User: The target is an archaeal GIY-YIG nuclease family protein.

Target sequence: MEKDEIIKEIENRVNSAKEKKYTIWTIGITDNLKRRKKEHDNPKHWKDWKADTEEIARNVEKHFLDKRMKGDTGGGDTPNYVYIF

Starting antibody Fv, numbered sequentially along each chain: VH: DVQLQESGPSLVKPSQTLSLTCSVTGDSVTSNLWSWIRKFPGNRLEYMGFVYLSGEAYYNPSLKSRISITRDTSKNQYYLDLNSVTTEDTATYYCANVQGEYWGQGTLVTVSA VL: DIVLTQSPATLSVTPGNSVSLSCRASQSVFFKLHWYQQKSHESPRLLIKYASMLESGIPSRFSGSGSGTDFTLSINSVETEDFGMYFCQQANKLPLTFGGGTKLEIK

Modelled complex:
């Protein structure tokens, strides 16, 4: 997916929640969705997207960190997935 | 009003296990990534490891199998065990969340015969 | 491991003057660099996260810049309470690592 497509999907997800606040969400990137989801205890509100490039994933992550989502740590070697929860 | 407080011995003999407790108030021990960090004499900081929300731990490879980080959800505490200590393990030990927002006051542990 | 090199090791400044502290990474950490202050007998205090985001409750005289491998912490008009140690920390790759620190002291 392209950067703007993922951003739009995440915005739709945030705006469909009861609290329309970025600060209640955690955003991260990874090269392994199954491992990362398990590390966070399989969150019920987990959503993820595959970015076309690592650069796109990192740019989407930064976009929402700038909007004050909570960050995560690490990303693996080539993190092409973006997730929120 | 999240607060962290380290507790444990200030003196440990070489070859023994260093055991510390971090007591967490104002947040759940299951709601954050909780870590142990130490500061050596000379102001060098080392990130020792942390626990994921699942209770699985990440350990710094420099500590290999000497380190264990565990938690007790009923007491809202998490723990550091460092085995086979030497005088090189003398440091101030901090508990903190991985994001660095909350830190304990630190506890000096001296390893000496 | 990602090595963070801070310079200078010590920086002497008269209160009211401005300073810049450097942190260089051995490989790209992108924007995932944090800055901490540690005063004598205190715990580290988060100042800046993600290279440039000021942490809540930190005075606006602190600012951060840079990306990739070169990062700067700037303190505009240093105050007497600003003296102490400053550490950078990367959060891009495990293990998380700290720089060696810069001591900010009164001239």

Advisor: All structures and binding effects here are computational predictions, not experimental measurements.

User: One variant changes heavy tyrosine 52 to arginine, heavy leucine 53 to serine, light phenylalanine 31 to aspartate and light alanine 91 to leucine. Respectively, these touch target Glu39, Glu39 and His40, the Glu61/Lys62/Leu65 helix, and almost nothing. Claim: variant and parent sequence bind about equally. True or false?

Advisor: False; predicted binding is far worse. Heavy Arg52 and light Asp31 form salt bridges, but the arginine nears target Arg36, heavy 53 loses its backbone hydrogen bond, and light 31 loses its helix packing. Those costs probably outweigh the new charge pairs.

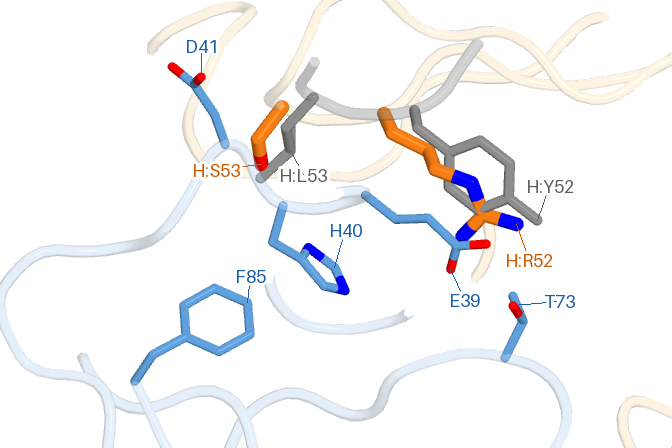
Heavy leucine 53 to serine and tyrosine 52 to arginine near target Glu39 and His40, with old side chains gray, new ones orange and target residues blue. Each close-up shows one of several predicted models, with close polar atoms joined by dashes; the description keeps to bonds found in a majority of the models.

User: Which direction does affinity move with heavy tyrosine 52 to isoleucine and light leucine 54 to phenylalanine? The first rests against target Glu39; the second grazes Arg68.

Advisor: Downward, as modelled. Light Phe54 gains a backbone hydrogen bond to target Arg68. Heavy Ile52 still touches Glu39, but its CDR-H2 neighbors lose contacts there, which may explain the drop.

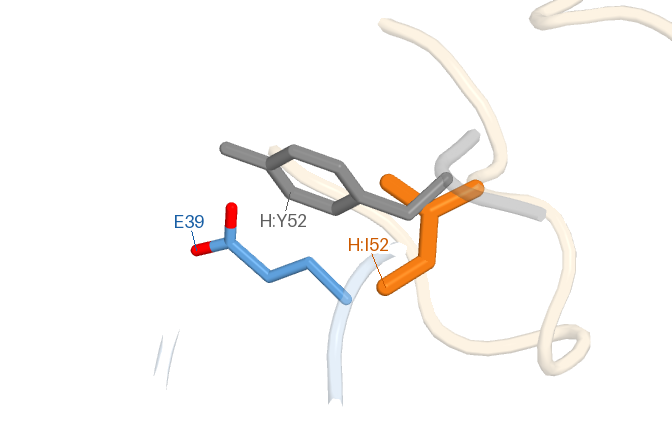
Heavy tyrosine 52 to isoleucine beside target Glu39.

User: Heavy Leu33 brushes target Asp72 and Thr73, while light Phe31 lies on the helix. So if I introduce heavy leucine 33 to aspartate and light phenylalanine 31 to tyrosine, does binding go down?

Advisor: No, it is predicted to rise, and this becomes the parent sequence. Light Tyr31, in CDR-L1, keeps the packing and adds hydrogen bonds to target Glu61 and the Arg58 backbone. Light Lys32 also gains bonds to the target's Asp72 and Gly74 backbone. Heavy Asp33 sits near like-charged Asp72, so tyrosine seems the likelier contributor, though neither edit is isolated.

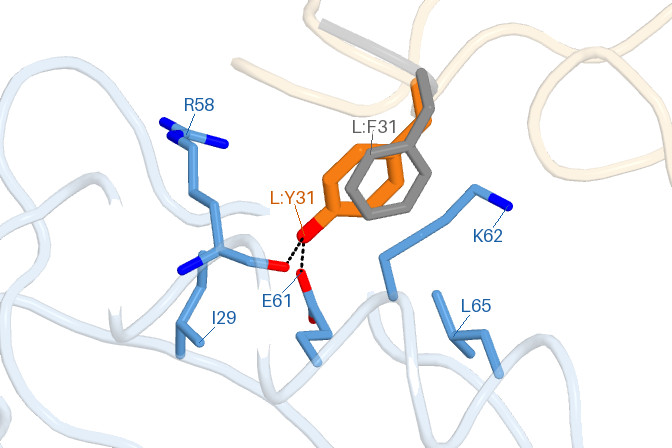
Light phenylalanine 31 to tyrosine beside target Arg58, Glu61, Lys62 and Leu65.

User: Heavy Leu53 contacts target His40 and the Glu39 backbone. Claim: changing leucine 53 to lysine leaves binding about equal. True or false?

Advisor: False; modelled binding improves, and the edit is kept. The backbone bond goes, but lysine both packs against target His40 and hydrogen-bonds to it. A long chain with a polar tip apparently suits this spot.

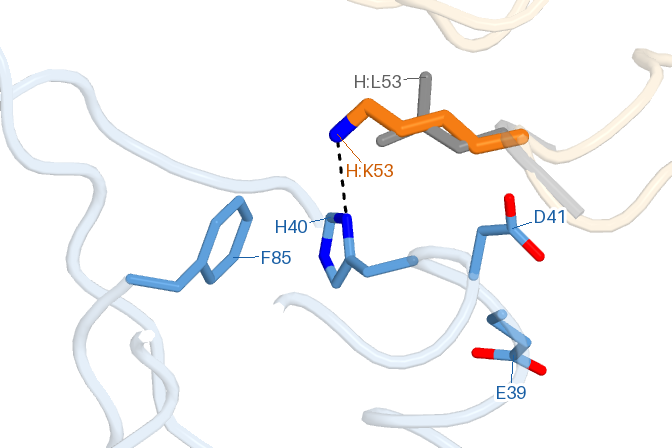
Heavy leucine 53 to lysine near target Glu39 and His40.

User: Which way does affinity move with heavy aspartate 33 to lysine and light tyrosine 31 to glutamine? The aspartate skims target Glu39 and His40; the tyrosine spans Arg58 to Leu65.

Advisor: Sharply downward, in the prediction. Heavy Lys33 pairs with target Asp72, but light Gln31 retains only Leu65, and heavy Lys53 loses its His40 bond. The salt bridge probably cannot replace the ring's broad contact.

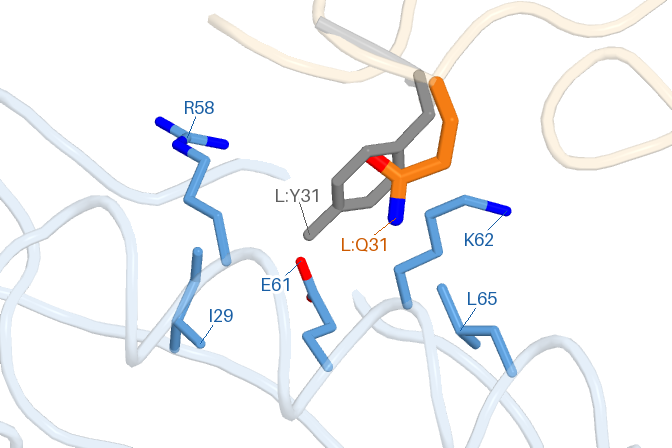
Light tyrosine 31 to glutamine beside target Arg58, Glu61 and Leu65.

User: So if I introduce heavy valine 29 to isoleucine, aspartate 33 to leucine and glutamate 56 to leucine, plus light tyrosine 31 to phenylalanine, does binding go down? The first two make little or no contact, the glutamate pairs with target Lys38, and the tyrosine bonds to Arg58 and Glu61.

Advisor: Yes, predicted binding drops. Heavy Leu33 packs against target His40, but the Lys38 salt bridge and both tyrosine hydrogen bonds vanish. Heavy Lys53 and light Lys32 also lose bonds, so the cost may be shared.

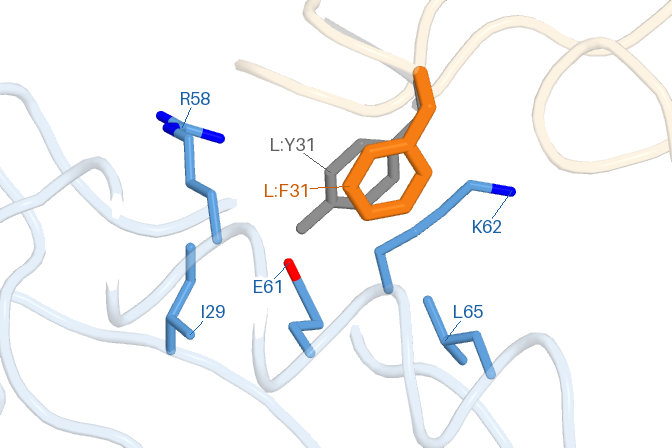
Light tyrosine 31 to phenylalanine beside target Arg58, Glu61 and Leu65.

User: Take heavy serine 54 to alanine and glutamine 99 to arginine, with light phenylalanine 30 to tryptophan and methionine 53 to isoleucine. Respectively, these contact target Glu39, the Gly71 backbone, Arg58, and Leu65 with Arg68. Claim: binding stays about equal. True or false?

Advisor: False; the variant is predicted to bind better and becomes the parent sequence. Those contacts all persist. Heavy Ala54 adds target Asp41, heavy Arg99 in CDR-H3 adds Lys70, and light Trp30 spreads onto helical Glu54 and Glu55. Broader packing plausibly helps, but no single edit can take credit.

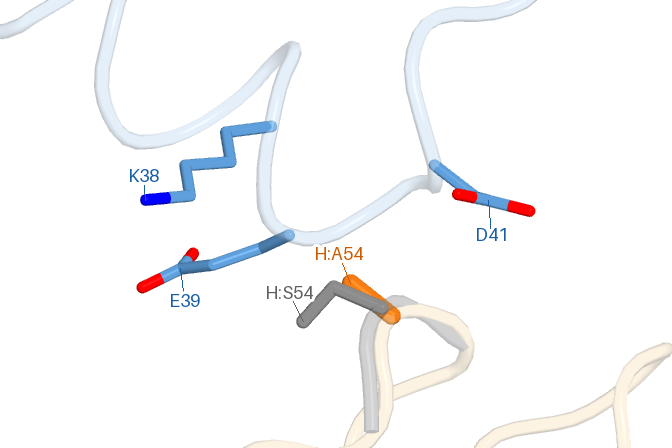
Heavy serine 54 to alanine near target Glu39 and Asp41.

User: Heavy Ala54 touches target Glu39 and Asp41. Where does affinity go with alanine 54 to glycine?

Advisor: Nowhere; computed affinity roughly stays put, and the parent sequence stands. Glycine loses the packing but keeps the backbone hydrogen bond to target Glu39, suggesting the methyl group matters little.

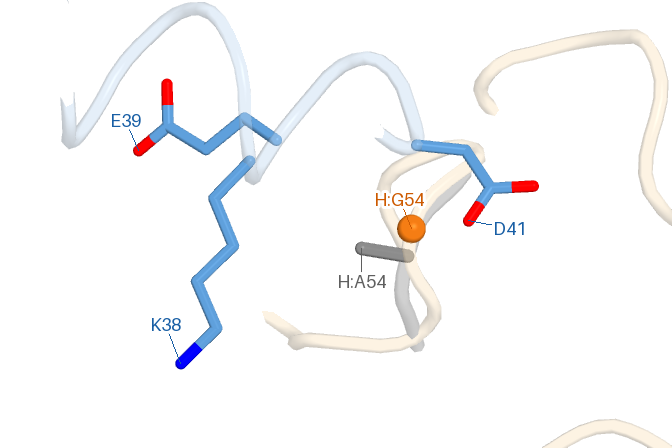
Heavy alanine 54 to glycine near target Glu39 and Asp41.

User: So if I introduce heavy tyrosine 52 to histidine and alanine 54 to serine, plus light tryptophan 30 to leucine and isoleucine 53 to valine, does binding go down? The heavy pair touches target Glu39; the light pair covers Glu54, Glu55, Arg58, Leu65 and Arg68.

Advisor: Yes, it is expected to drop. Both heavy positions keep target Glu39, but light Leu30 reaches only Arg58, and light Val53 makes only glancing contacts. The smaller light-chain side chains probably leave the helix underpacked.

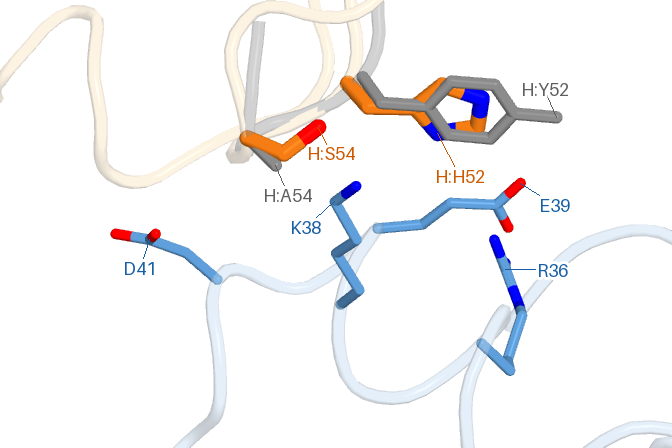
Heavy alanine 54 to serine and tyrosine 52 to histidine near target Glu39 and Asp41.

User: Heavy Lys53 packs against and bonds to target His40. Claim: lysine 53 to asparagine binds about equally. True or false?

Advisor: False; predicted binding is worse. Asparagine keeps the packing but loses the hydrogen bond. Polarity alone seems insufficient without lysine's reach or charge.

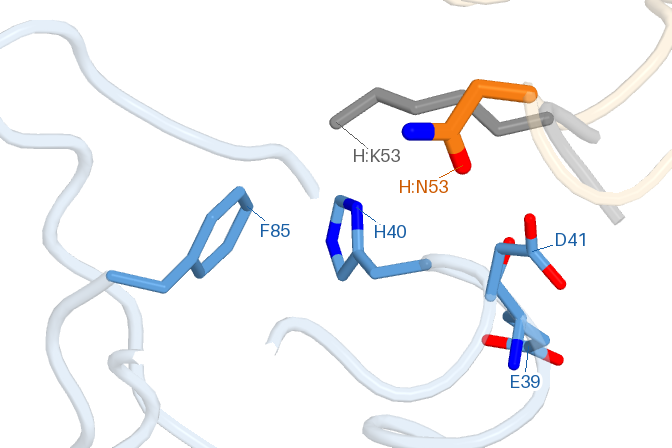
Heavy lysine 53 to asparagine near target His40.

User: Which direction does affinity move with heavy arginine 99 to tyrosine, plus light tryptophan 30 to leucine, isoleucine 53 to histidine and lysine 93 to tyrosine? Respectively, these contact target Lys70 and Gly71, Glu54 through Arg58, Leu65 and Arg68, and Asp77.

Advisor: Steeply downward, as modelled. Heavy Tyr99 shifts to target Asp72 and Thr73, and light His53 bonds to Asp66. Light Tyr93 reduces the Asp77 salt bridge to a hydrogen bond, while light Leu30 again covers only Arg58. The new bonds apparently cannot offset the losses.

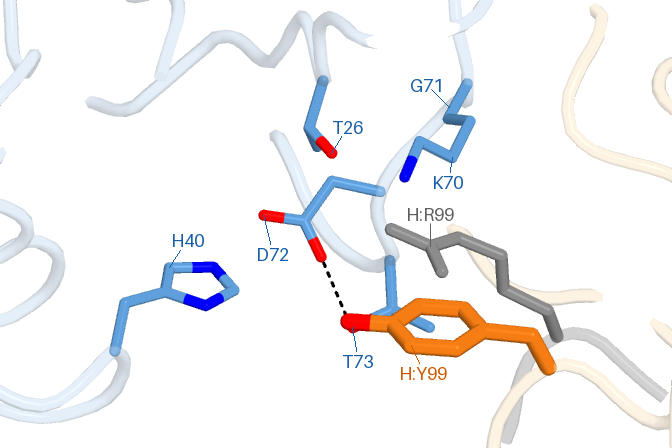
Heavy arginine 99 to tyrosine near target Lys70, Gly71, Asp72 and Thr73.

User: So if I introduce light tryptophan 30 to histidine, tyrosine 31 to phenylalanine, lysine 32 to phenylalanine and alanine 91 to glycine, does binding go down? The rings cover the target helix, the lysine links Glu61 with the Asp72 and Gly74 backbone, and the alanine bonds to Gly74.

Advisor: Yes, predicted binding falls a long way. Light Gly91 keeps its bond and light His30 gains one to target Arg58. Both phenylalanines pack, but the hydrogen bonds and salt bridge at those positions disappear. This patch probably needs polar partners as well as bulk.

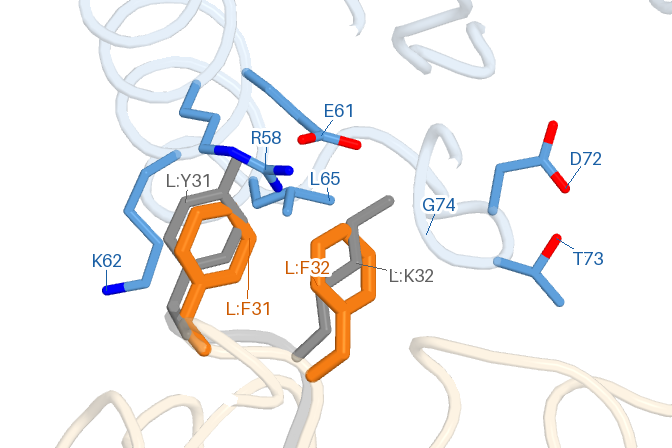
Light tyrosine 31 to phenylalanine and lysine 32 to phenylalanine near target Glu61, Asp72 and Gly74.

User: Heavy Tyr52 rests on target Glu39, and light Ser52 hydrogen-bonds to Lys62. Claim: heavy tyrosine 52 to serine with light serine 52 to phenylalanine binds about equally. True or false?

Advisor: False; computed binding is worse. Heavy Ser52 hardly reaches target Glu39, although heavy Tyr58 steps in. Light Phe52 trades its bond for packing on Lys62 and Asp66. Either edit could be responsible.

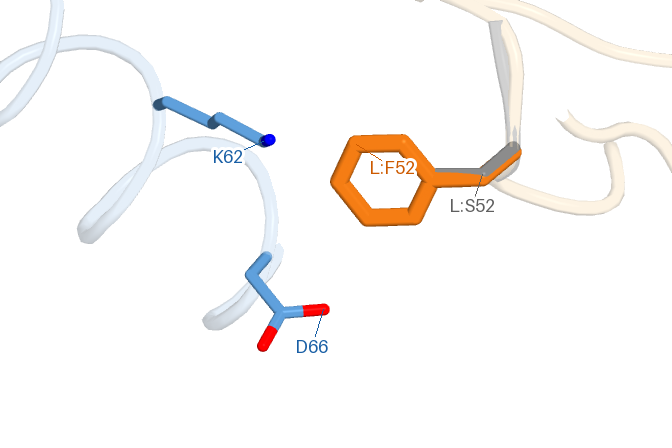
Light serine 52 to phenylalanine near target Lys62 and Asp66.

User: Which way does affinity move with light serine 52 to proline, at that same contact with target Lys62?

Advisor: It is predicted to stay about level, so the parent sequence remains. Proline makes no lasting contact, suggesting the serine's bond is dispensable and did not drive the previous drop.

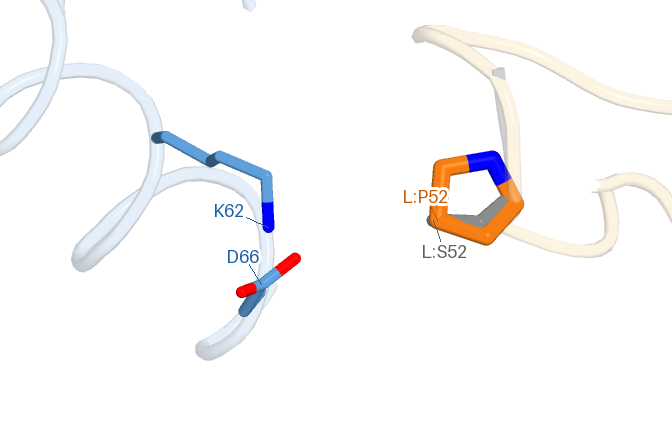
Light serine 52 to proline near target Lys62 and Asp66.

User: So if I introduce heavy tyrosine 52 to leucine and alanine 54 to glycine, plus light tyrosine 50 to asparagine and leucine 54 to tyrosine, does binding go down? The heavy pair touches target Glu39, light Tyr50 contacts Leu65, Gly71 and Asp72, and light Leu54 bonds to Arg68.

Advisor: No, modelled binding holds about steady, and the edits are not kept. Light Asn50 retains only target Leu65, but the Glu39 and Arg68 backbone bonds survive. New Glu39 contacts from heavy Glu56 and Tyr58 may compensate.

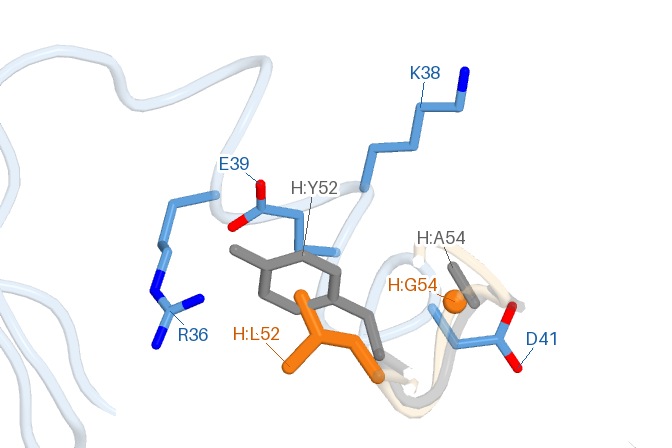
Heavy alanine 54 to glycine and tyrosine 52 to leucine near target Glu39 and Asp41.

User: Which design is best overall?

Advisor: The parent sequence carrying heavy Asp33, Lys53, Ala54 and Arg99 with light Trp30, Tyr31 and Ile53. It is predicted to bind far better than the start.

Its sequence: VH: DVQLQESGPSLVKPSQTLSLTCSVTGDSVTSNDWSWIRKFPGNRLEYMGFVYKAGEAYYNPSLKSRISITRDTSKNQYYLDLNSVTTEDTATYYCANVRGEYWGQGTLVTVSA VL: DIVLTQSPATLSVTPGNSVSLSCRASQSVWYKLHWYQQKSHESPRLLIKYASILESGIPSRFSGSGSGTDFTLSINSVETEDFGMYFCQQANKLPLTFGGGTKLEIK

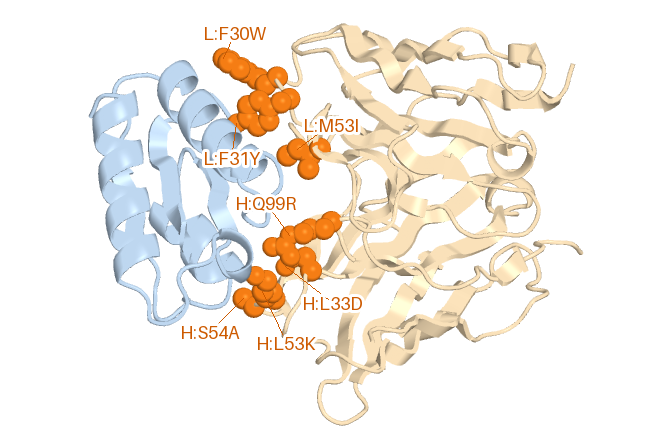
The final complex, with target pale blue, binder pale orange and side chains differing from the start as orange spheres.

User: What does this target want from a binder?

Advisor: Along the target helix from Glu54 to Leu65, the predictions favor broad packing with polar anchors: tryptophan at light 30, tyrosine at light 31, lysine at light 32 for Glu61, and a sizable hydrophobe at light 53. At target His40 they favor a long hydrogen-bond donor, heavy Lys53, the only individually isolated gain.

They also support keeping heavy Arg99 on the target's Lys70/Gly71 loop, and the salt bridges from heavy Glu56 to target Lys38 and light Lys93 to target Asp77, though that evidence comes from combined edits. Heavy 54 tolerates glycine, and light 52 proline.

They disfavor shrinking the light CDR-L1 rings, stripping that loop's polar groups, or giving up broad packing for a lone salt bridge.